The target was a PIN domain-containing protein from a Candidatus Bathyarchaeota archaeon.

Target sequence: MSLVIDASILVDIFAPREGTRRKLAIELLRLARGKPKYAPNLLLIELAGVISRYDADLARLAIDYARKNMVLLDEATIFFSCLDIALKTGCRAADAYYIAAAELTKSTLISNDRTQVENARRAGIRAYYLVEEHDTVFKRLKSR

Starting minibinder sequence: NKWQEQIREEVKGLSKKELENMLALLEDLLDAHEAENGPASKTTSAGIFLREQIEEVKKRLAAF

The predicted pose of the binder on its target:
Amino acid sequence: MSLVIDASILVDIFAPREGTRRKLAIELLRLARGKPKYAPNLLLIELAGVISRYDADLARLAIDYARKNMVLLDEATIFFSCLDIALKTGCRAADAYYIAAAELTKSTLISNDRTQVENARRAGIRAYYLVEEHDTVFKRLKSR
Amino acid sequence: NKWQEQIREEVKGLSKKELENMLALLEDLLDAHEAENGPASKTTSAGIFLREQIEEVKKRLAAF
């Protein structure tokens, strides 16, 4: 099972605001150890923007994690898929990038952004809202 | 420091297995941070954040 993990998951680990989400994000990354993890390059900008408001070194730590532990899809690879998805679904620009990453890599999208998950499902992508659907996600990761 | 009380509260609510998972991730992150930054990792906010969490998790685990 390969995953696309969005910024909301990593923000909870590196700039913790809510203990329940953080616990779930930590368990997700532990169960996904050794499994392919993908994201658009946009992930790095989102981590920088959100986490640097708390602390620039924590933002760099999160970026370093993503670059070391994930395959980040660049603009040349992903742009036309993003455009097609946005045209089909009317989703937010960032959603189109994560959905395109999941489509191109045949991966499951995991996020704590409910709107992103709803848009991914509308686009035909297997997606889970981690804070509410973690039992299903963890069961699938343990069986594979 | 600014995360310490939050970390203590978080750690109190975790099971032994959850603490072991947290410790494993934190130690991996600290190892990577030290490899990237060398001795400077002792004074970065990230290094301090990781070390303080590891200390609190280890204290809690020792009580089991």

All structures and effects on binding described here were computed rather than measured, and may be mistaken.

## Mutant 1: Glu10Ile

The binder's Glu10, in helix 1, formed a salt bridge with the target's Arg22. With isoleucine there, the mutant ranked far worse than the incumbent, the best design so far. It could not be placed reliably on the target, perhaps because a hydrocarbon side chain offered the arginine neither charge nor hydrogen bonds.

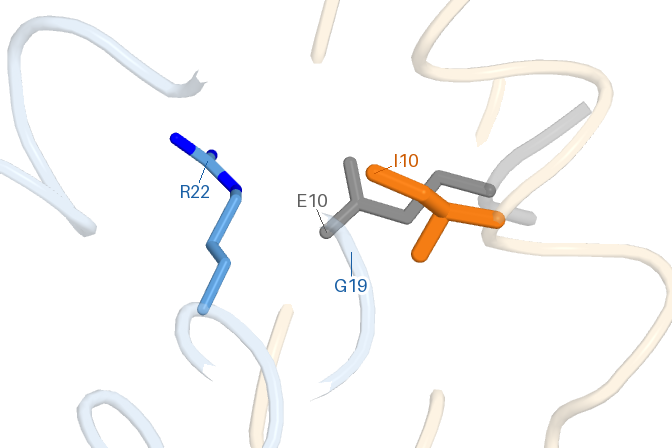
Glu10Ile laid onto the earlier pose near target Gly19 and Arg22, with the old side chain gray, the new one orange and target residues blue. Here and below, any dashes link polar atoms that lie close in one sampled model; the text counts only contacts that most of the models share.

## Mutant 2: Glu10Asp

This edit shortened the binder's partner for target Arg22 by one carbon, keeping its charge. The mutant ranked worse. The salt bridge survived, but the binder's Gln6 moved its hydrogen bond from the backbone of target Pro16 to that of Arg17. The shorter reach may have forced a less favorable fit.

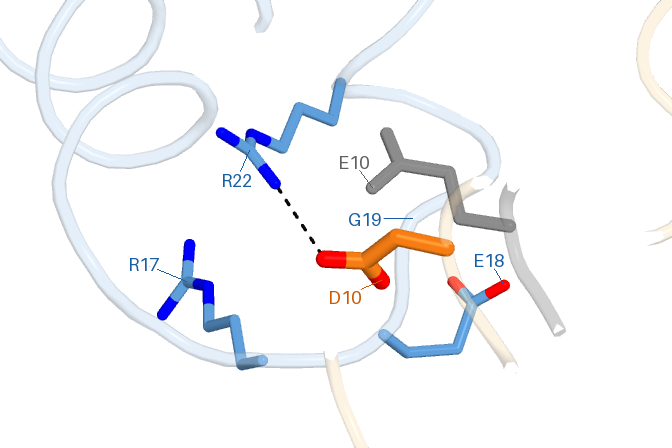
Glu10Asp with target Arg17, Glu18, Gly19 and Arg22.

## Mutant 3: Ala32Tyr

Ala32, in binder helix 2, only grazed the target's Lys68. Replacing it with tyrosine left the ranking about the same. The ring lay against target Tyr65, Lys68 and Asn69 and hydrogen-bonded to Asn69, yet these additions brought no evident benefit.

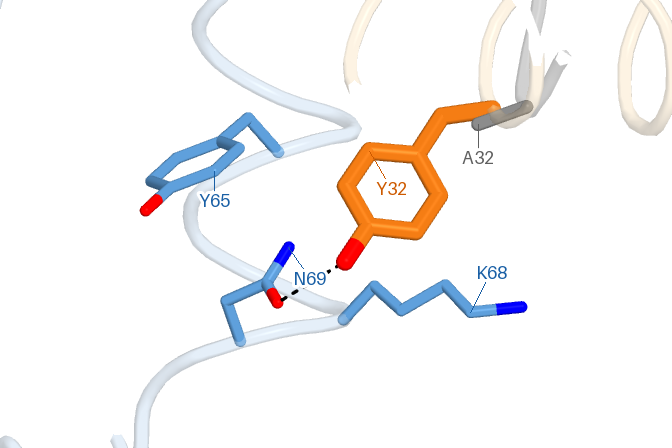
Ala32Tyr with target Tyr65, Lys68 and Asn69.

## Mutant 4: Leu14Arg

Leu14, in the loop after binder helix 1, rested against the target's Lys23. The arginine mutant ranked far worse. It still touched Lys23, but brought two positive charges close together, and their repulsion was a likely cost.

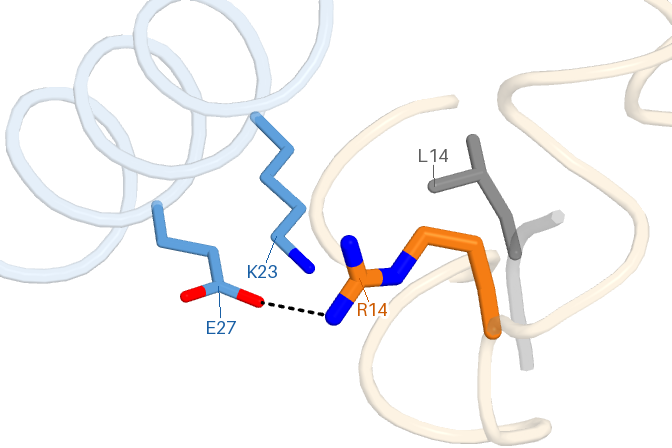
Leu14Arg with target Lys23 and Glu27.

## Mutant 5: Leu29Gln

In binder helix 2, Leu29 nestled against the target's Phe14 and Tyr65. Glutamine in its place ranked worse. It kept the contact with Phe14 but lost Tyr65, and its polar amide probably suited this aromatic patch less well than leucine did.

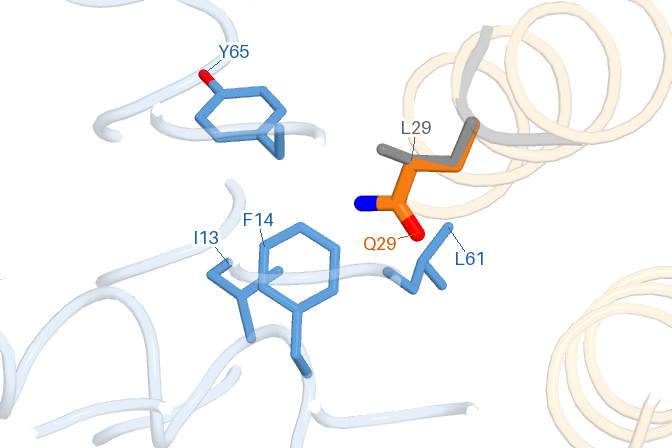
Leu29Gln with target Ile13, Phe14, Leu61 and Tyr65.

## Mutant 6: Leu29Trp

The same binder leucine, beside target Phe14 and Tyr65, became a much larger hydrophobic residue. This mutant ranked far worse, and its position on the target was uncertain. The space may have been too tight for tryptophan, suggesting that size mattered as well as hydrophobicity.

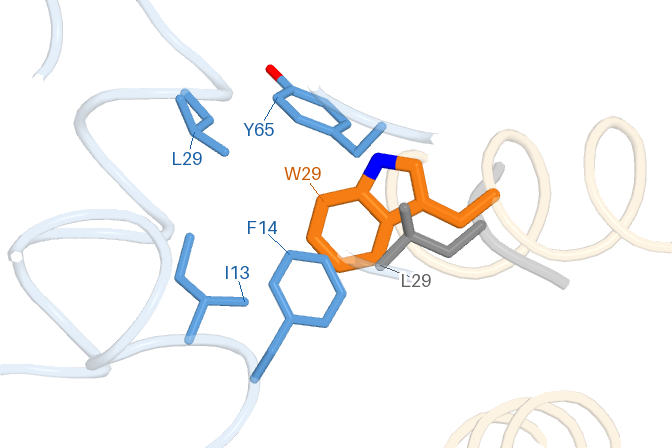
Leu29Trp with target Ile13, Phe14, Leu29 and Tyr65.

## Mutant 7: Glu18Asn

Glu18, in binder helix 2, lay along the target's Lys23 and formed a salt bridge with it. Switching to asparagine gave a worse ranking. The new residue only brushed target Lys23 and Glu27. Being both shorter and neutral, it probably had little means of holding the lysine.

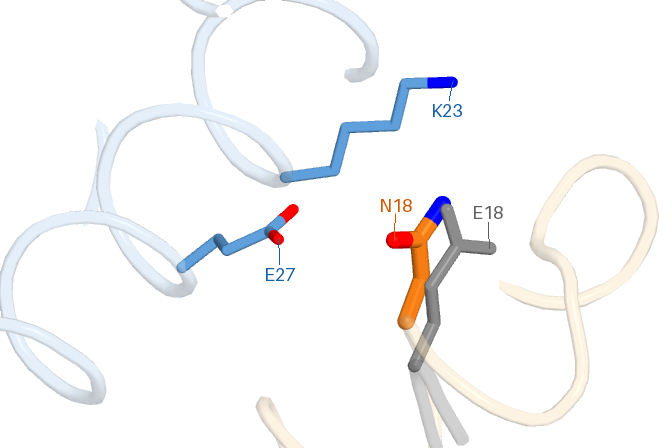
Glu18Asn with target Lys23 and Glu27.

## Mutant 8: Ala32Glu

The binder's Ala32, in faint contact with target Lys68, was changed to glutamate. The mutant ranked about level with the incumbent. Glu32 leaned on Lys68 without forming a salt bridge and hydrogen-bonded to target Asn69. As with tyrosine, extra contacts counted for little, suggesting a tolerant position.

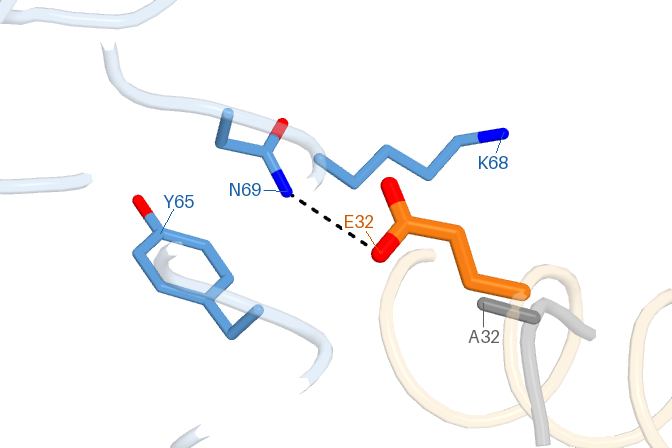
Ala32Glu with target Tyr65, Lys68 and Asn69.

## Mutant 9: Glu18Asp

This edit shortened the binder's acidic partner for target Lys23. The ranking hardly moved. Asp18 kept the salt bridge but lost the packing, and it sat near the target's like-charged Glu27, which gained a salt bridge to binder Lys17. Comparison with asparagine suggested that a short side chain sufficed here if it was negative.

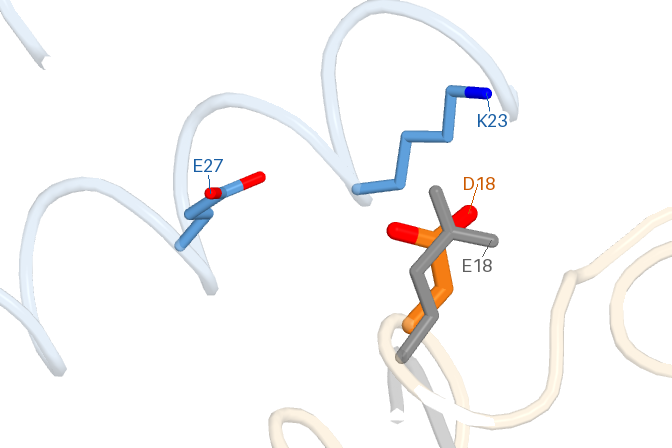
Glu18Asp with target Lys23 and Glu27.

## Mutant 10: Leu14Glu

The binder's Leu14, which lay against target Lys23, was exchanged for a residue of opposite charge to the lysine. The result ranked far worse, with no dependable binding arrangement. Since both charges had now fared badly, losing a hydrophobic surface against the lysine's carbon chain may have mattered more than the sign of the charge.

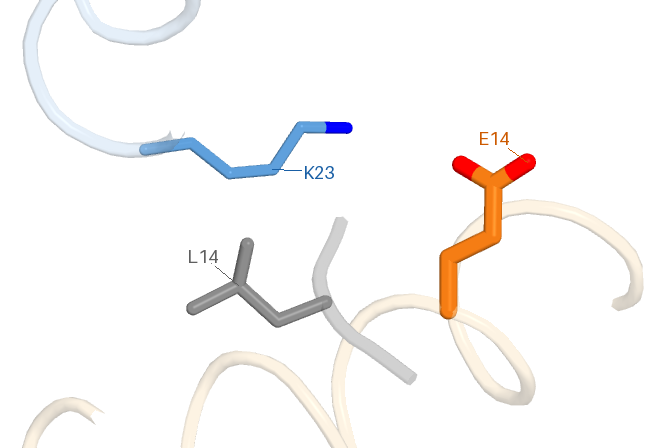
Leu14Glu laid onto the earlier pose, with target Lys23.

## Mutant 11: Leu14Tyr

Here the binder leucine beside target Lys23 became aromatic. The mutant ranked better and became the incumbent, carrying Tyr14 forward. Tyrosine still lay against Lys23, while binder Trp3 lost contact with target Leu58. No new partner explained the gain, but a broad, uncharged ring may have cradled the lysine better.

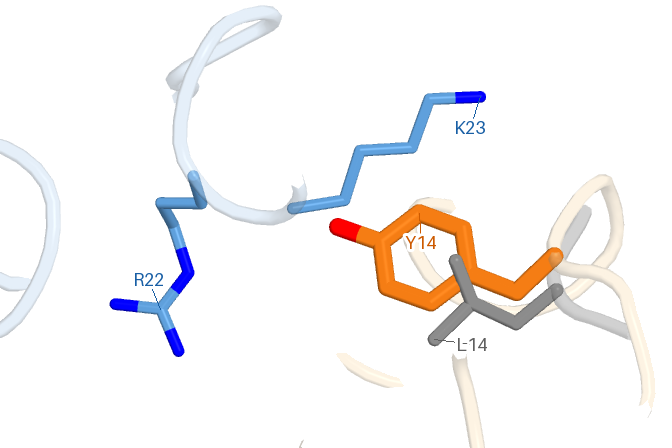
Leu14Tyr with target Arg22 and Lys23.

## Mutant 12: Leu29Asp

Aspartate replaced the binder's Leu29 at its contact with target Phe14 and Tyr65. This ranked far worse than the new incumbent, and no trustworthy complex emerged. Burying a charge against aromatic rings was probably costlier than burying glutamine's neutral amide.

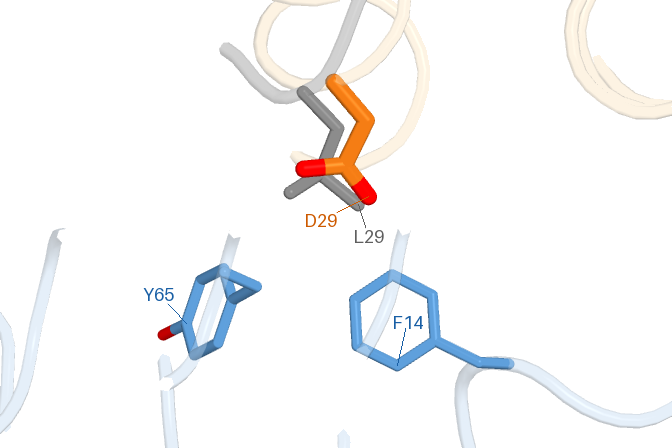
Leu29Asp with target Phe14 and Tyr65.

## Mutant 13: Phe49Tyr

Phe49, in binder helix 4, touched the target's Phe14, Pro16 and Leu58. Adding a hydroxyl made the design rank worse. Tyr49 hydrogen-bonded to target Arg22 and kept Leu58, but lost Phe14 and Pro16, and binder Lys2 lost its salt bridge to target Asp55. The new bond apparently did not repay these losses.

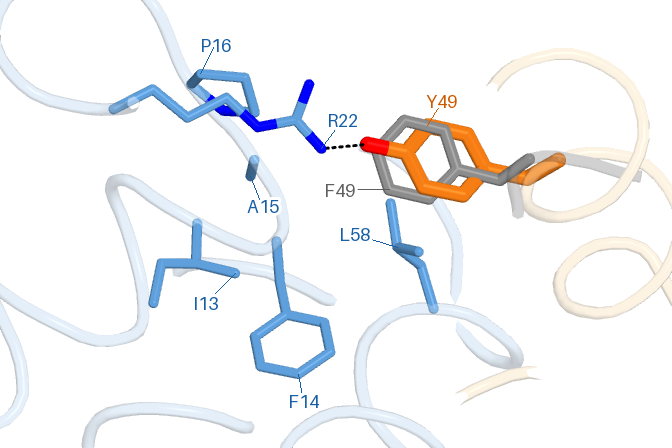
Phe49Tyr with target Ile13, Phe14, Ala15, Pro16, Arg22 and Leu58.

## Mutant 14: Asn21Glu

Asn21, in binder helix 2, rested on the target's Arg30. With glutamate there, the mutant ranked worse. Glu21 touched Arg30 but formed no salt bridge, and binder Lys17 came near the target's like-charged Lys142. These contacts did not clearly explain the decline.

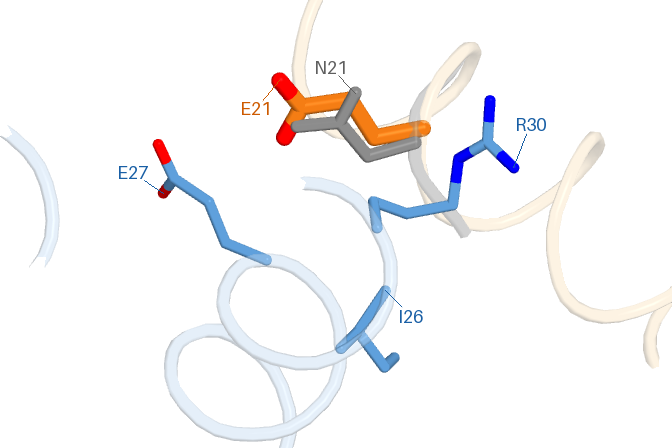
Asn21Glu with target Ile26, Glu27 and Arg30.

## Mutant 15: Glu10Asp

This edit returned on the Tyr14 background, where binder Glu10 both lay against target Arg22 and formed a salt bridge with it. Once more it ranked worse. Asp10 kept the bridge but lost the packing and approached the target's negative Glu18, while binder Gln53 lost its hydrogen bond to Arg22. Glutamate's length again seemed to matter.

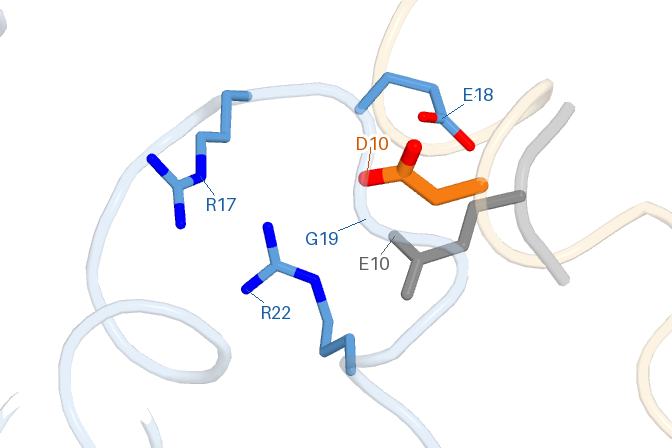
Glu10Asp with target Arg17, Glu18, Gly19 and Arg22.

## Mutant 16: Thr44Arg

Thr44, in the loop before binder helix 4, scarcely reached the target's Asp57. The arginine mutant ranked better and took over as the incumbent, adding Arg44 to Tyr14. The long side chain lay against Asp57 and formed a salt bridge with it, which probably outweighed repulsion from the target's nearby Arg60.

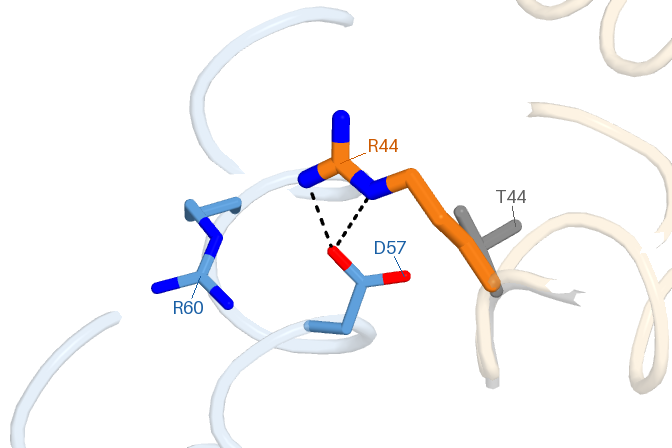
Thr44Arg with target Asp57 and Arg60.

## Mutant 17: Met22Tyr

Met22, in binder helix 2, sat against the target's Ile26. Tyrosine ranked better, so Tyr22 joined the edits in the incumbent. The ring made only slight contact with Ile26, and the binder shifted on the target. Binder Trp3 traded target Pro16 for Asp55 and Leu58, binder Asn21 gained target Glu27, and binder Lys2 lost its bridge to Asp55. The benefit may have come from this repositioning, as the tyrosine's own contacts did not explain it.

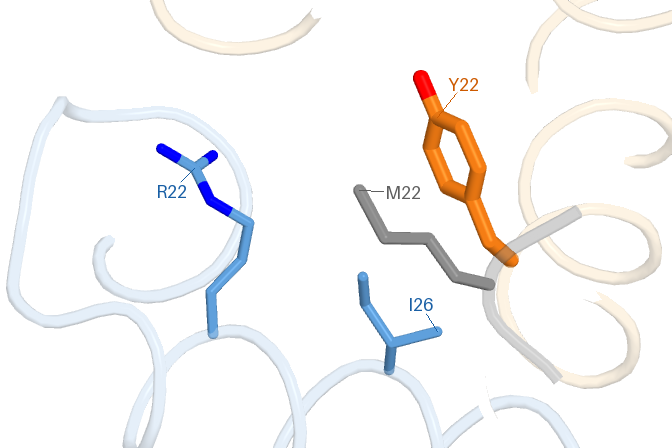
Met22Tyr with target Arg22 and Ile26.

## Mutant 18: Glu18Gln

Binder Glu18 still lay along target Lys23 and paired with its charge. The neutral glutamine mutant ranked much like the incumbent, which kept Glu18. Gln18 lost the salt bridge but preserved the packing. Together with the earlier edits, this suggested that either length or negative charge was enough, whereas asparagine had neither.

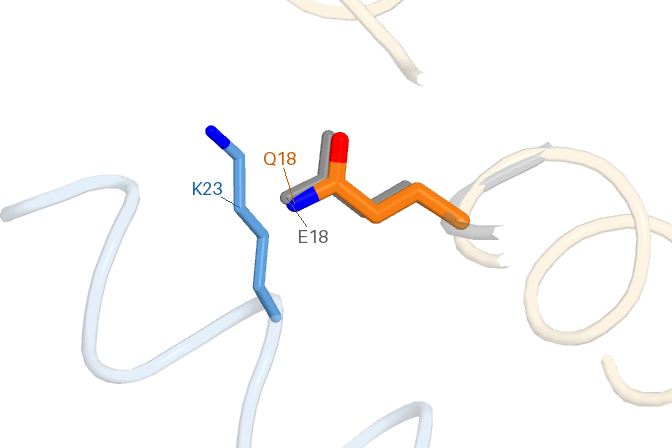
Glu18Gln with target Lys23.

## Mutant 19: Leu25Phe

Leu25, in binder helix 2, fitted against the target's Ile13, Ile26 and Tyr65. Enlarging it to phenylalanine produced a far worse ranking. The ring kept those partners and added target Phe14 and Leu29, but binder Asn21, Ala24 and Asp28 lost contacts with target Glu27, Arg33 and Tyr65, respectively. The extra bulk may have wedged helix 2 out of place.

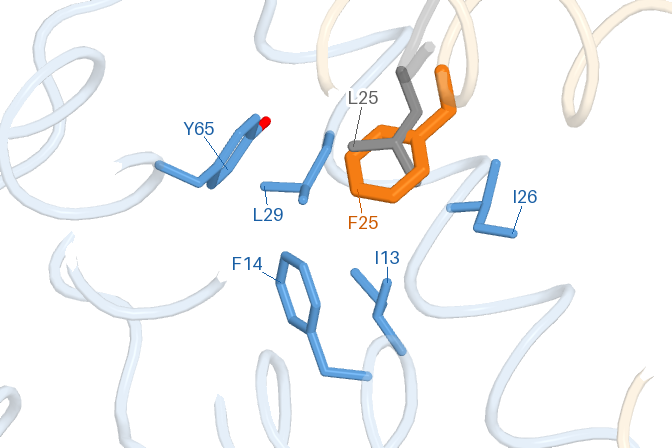
Leu25Phe with target Ile13, Phe14, Ile26, Leu29 and Tyr65.

## The resulting design

The best design overall was mutant 17, which combined Leu14Tyr, Thr44Arg and Met22Tyr. It ranked far better than the starting binder, and its interface was predicted with confidence.

Final sequence: NKWQEQIREEVKGYSKKELENYLALLEDLLDAHEAENGPASKTRSAGIFLREQIEEVKKRLAAF

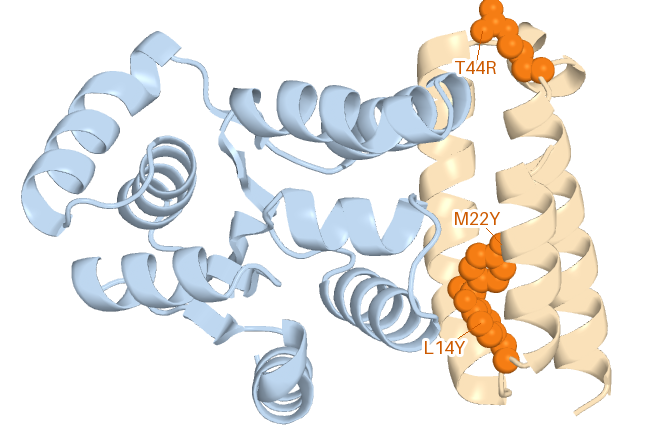
The whole final complex, with the target pale blue, the binder pale orange and the side chains changed by Leu14Tyr, Met22Tyr and Thr44Arg as orange spheres.

## What the predictions favored

The predictions favored a snug hydrophobic center, with leucines at binder positions 25 and 29 covering the target's Ile13, Phe14, Ile26 and Tyr65. Larger aromatics fared badly at both positions, as did polar or charged residues at 29. At binder position 49, phenylalanine was preferred to tyrosine.

Around this center, target Arg22 was best served by a full-length glutamate at binder position 10. Target Lys23 favored an uncharged, hydrophobic neighbor at binder position 14, tyrosine above leucine, and accepted glutamate, aspartate or glutamine at 18. Arginine at binder position 44 helped when it reached target Asp57, and tyrosine at 22 helped for less certain reasons. Binder position 32 tolerated both replacements tried without rewarding either.

The changes to avoid were a shortened or nonpolar residue at binder position 10, either charge at 14, asparagine at 18, glutamate at 21, and added bulk or polarity in the hydrophobic center. Neither extra contacts nor a nearby opposite charge guaranteed better predicted binding.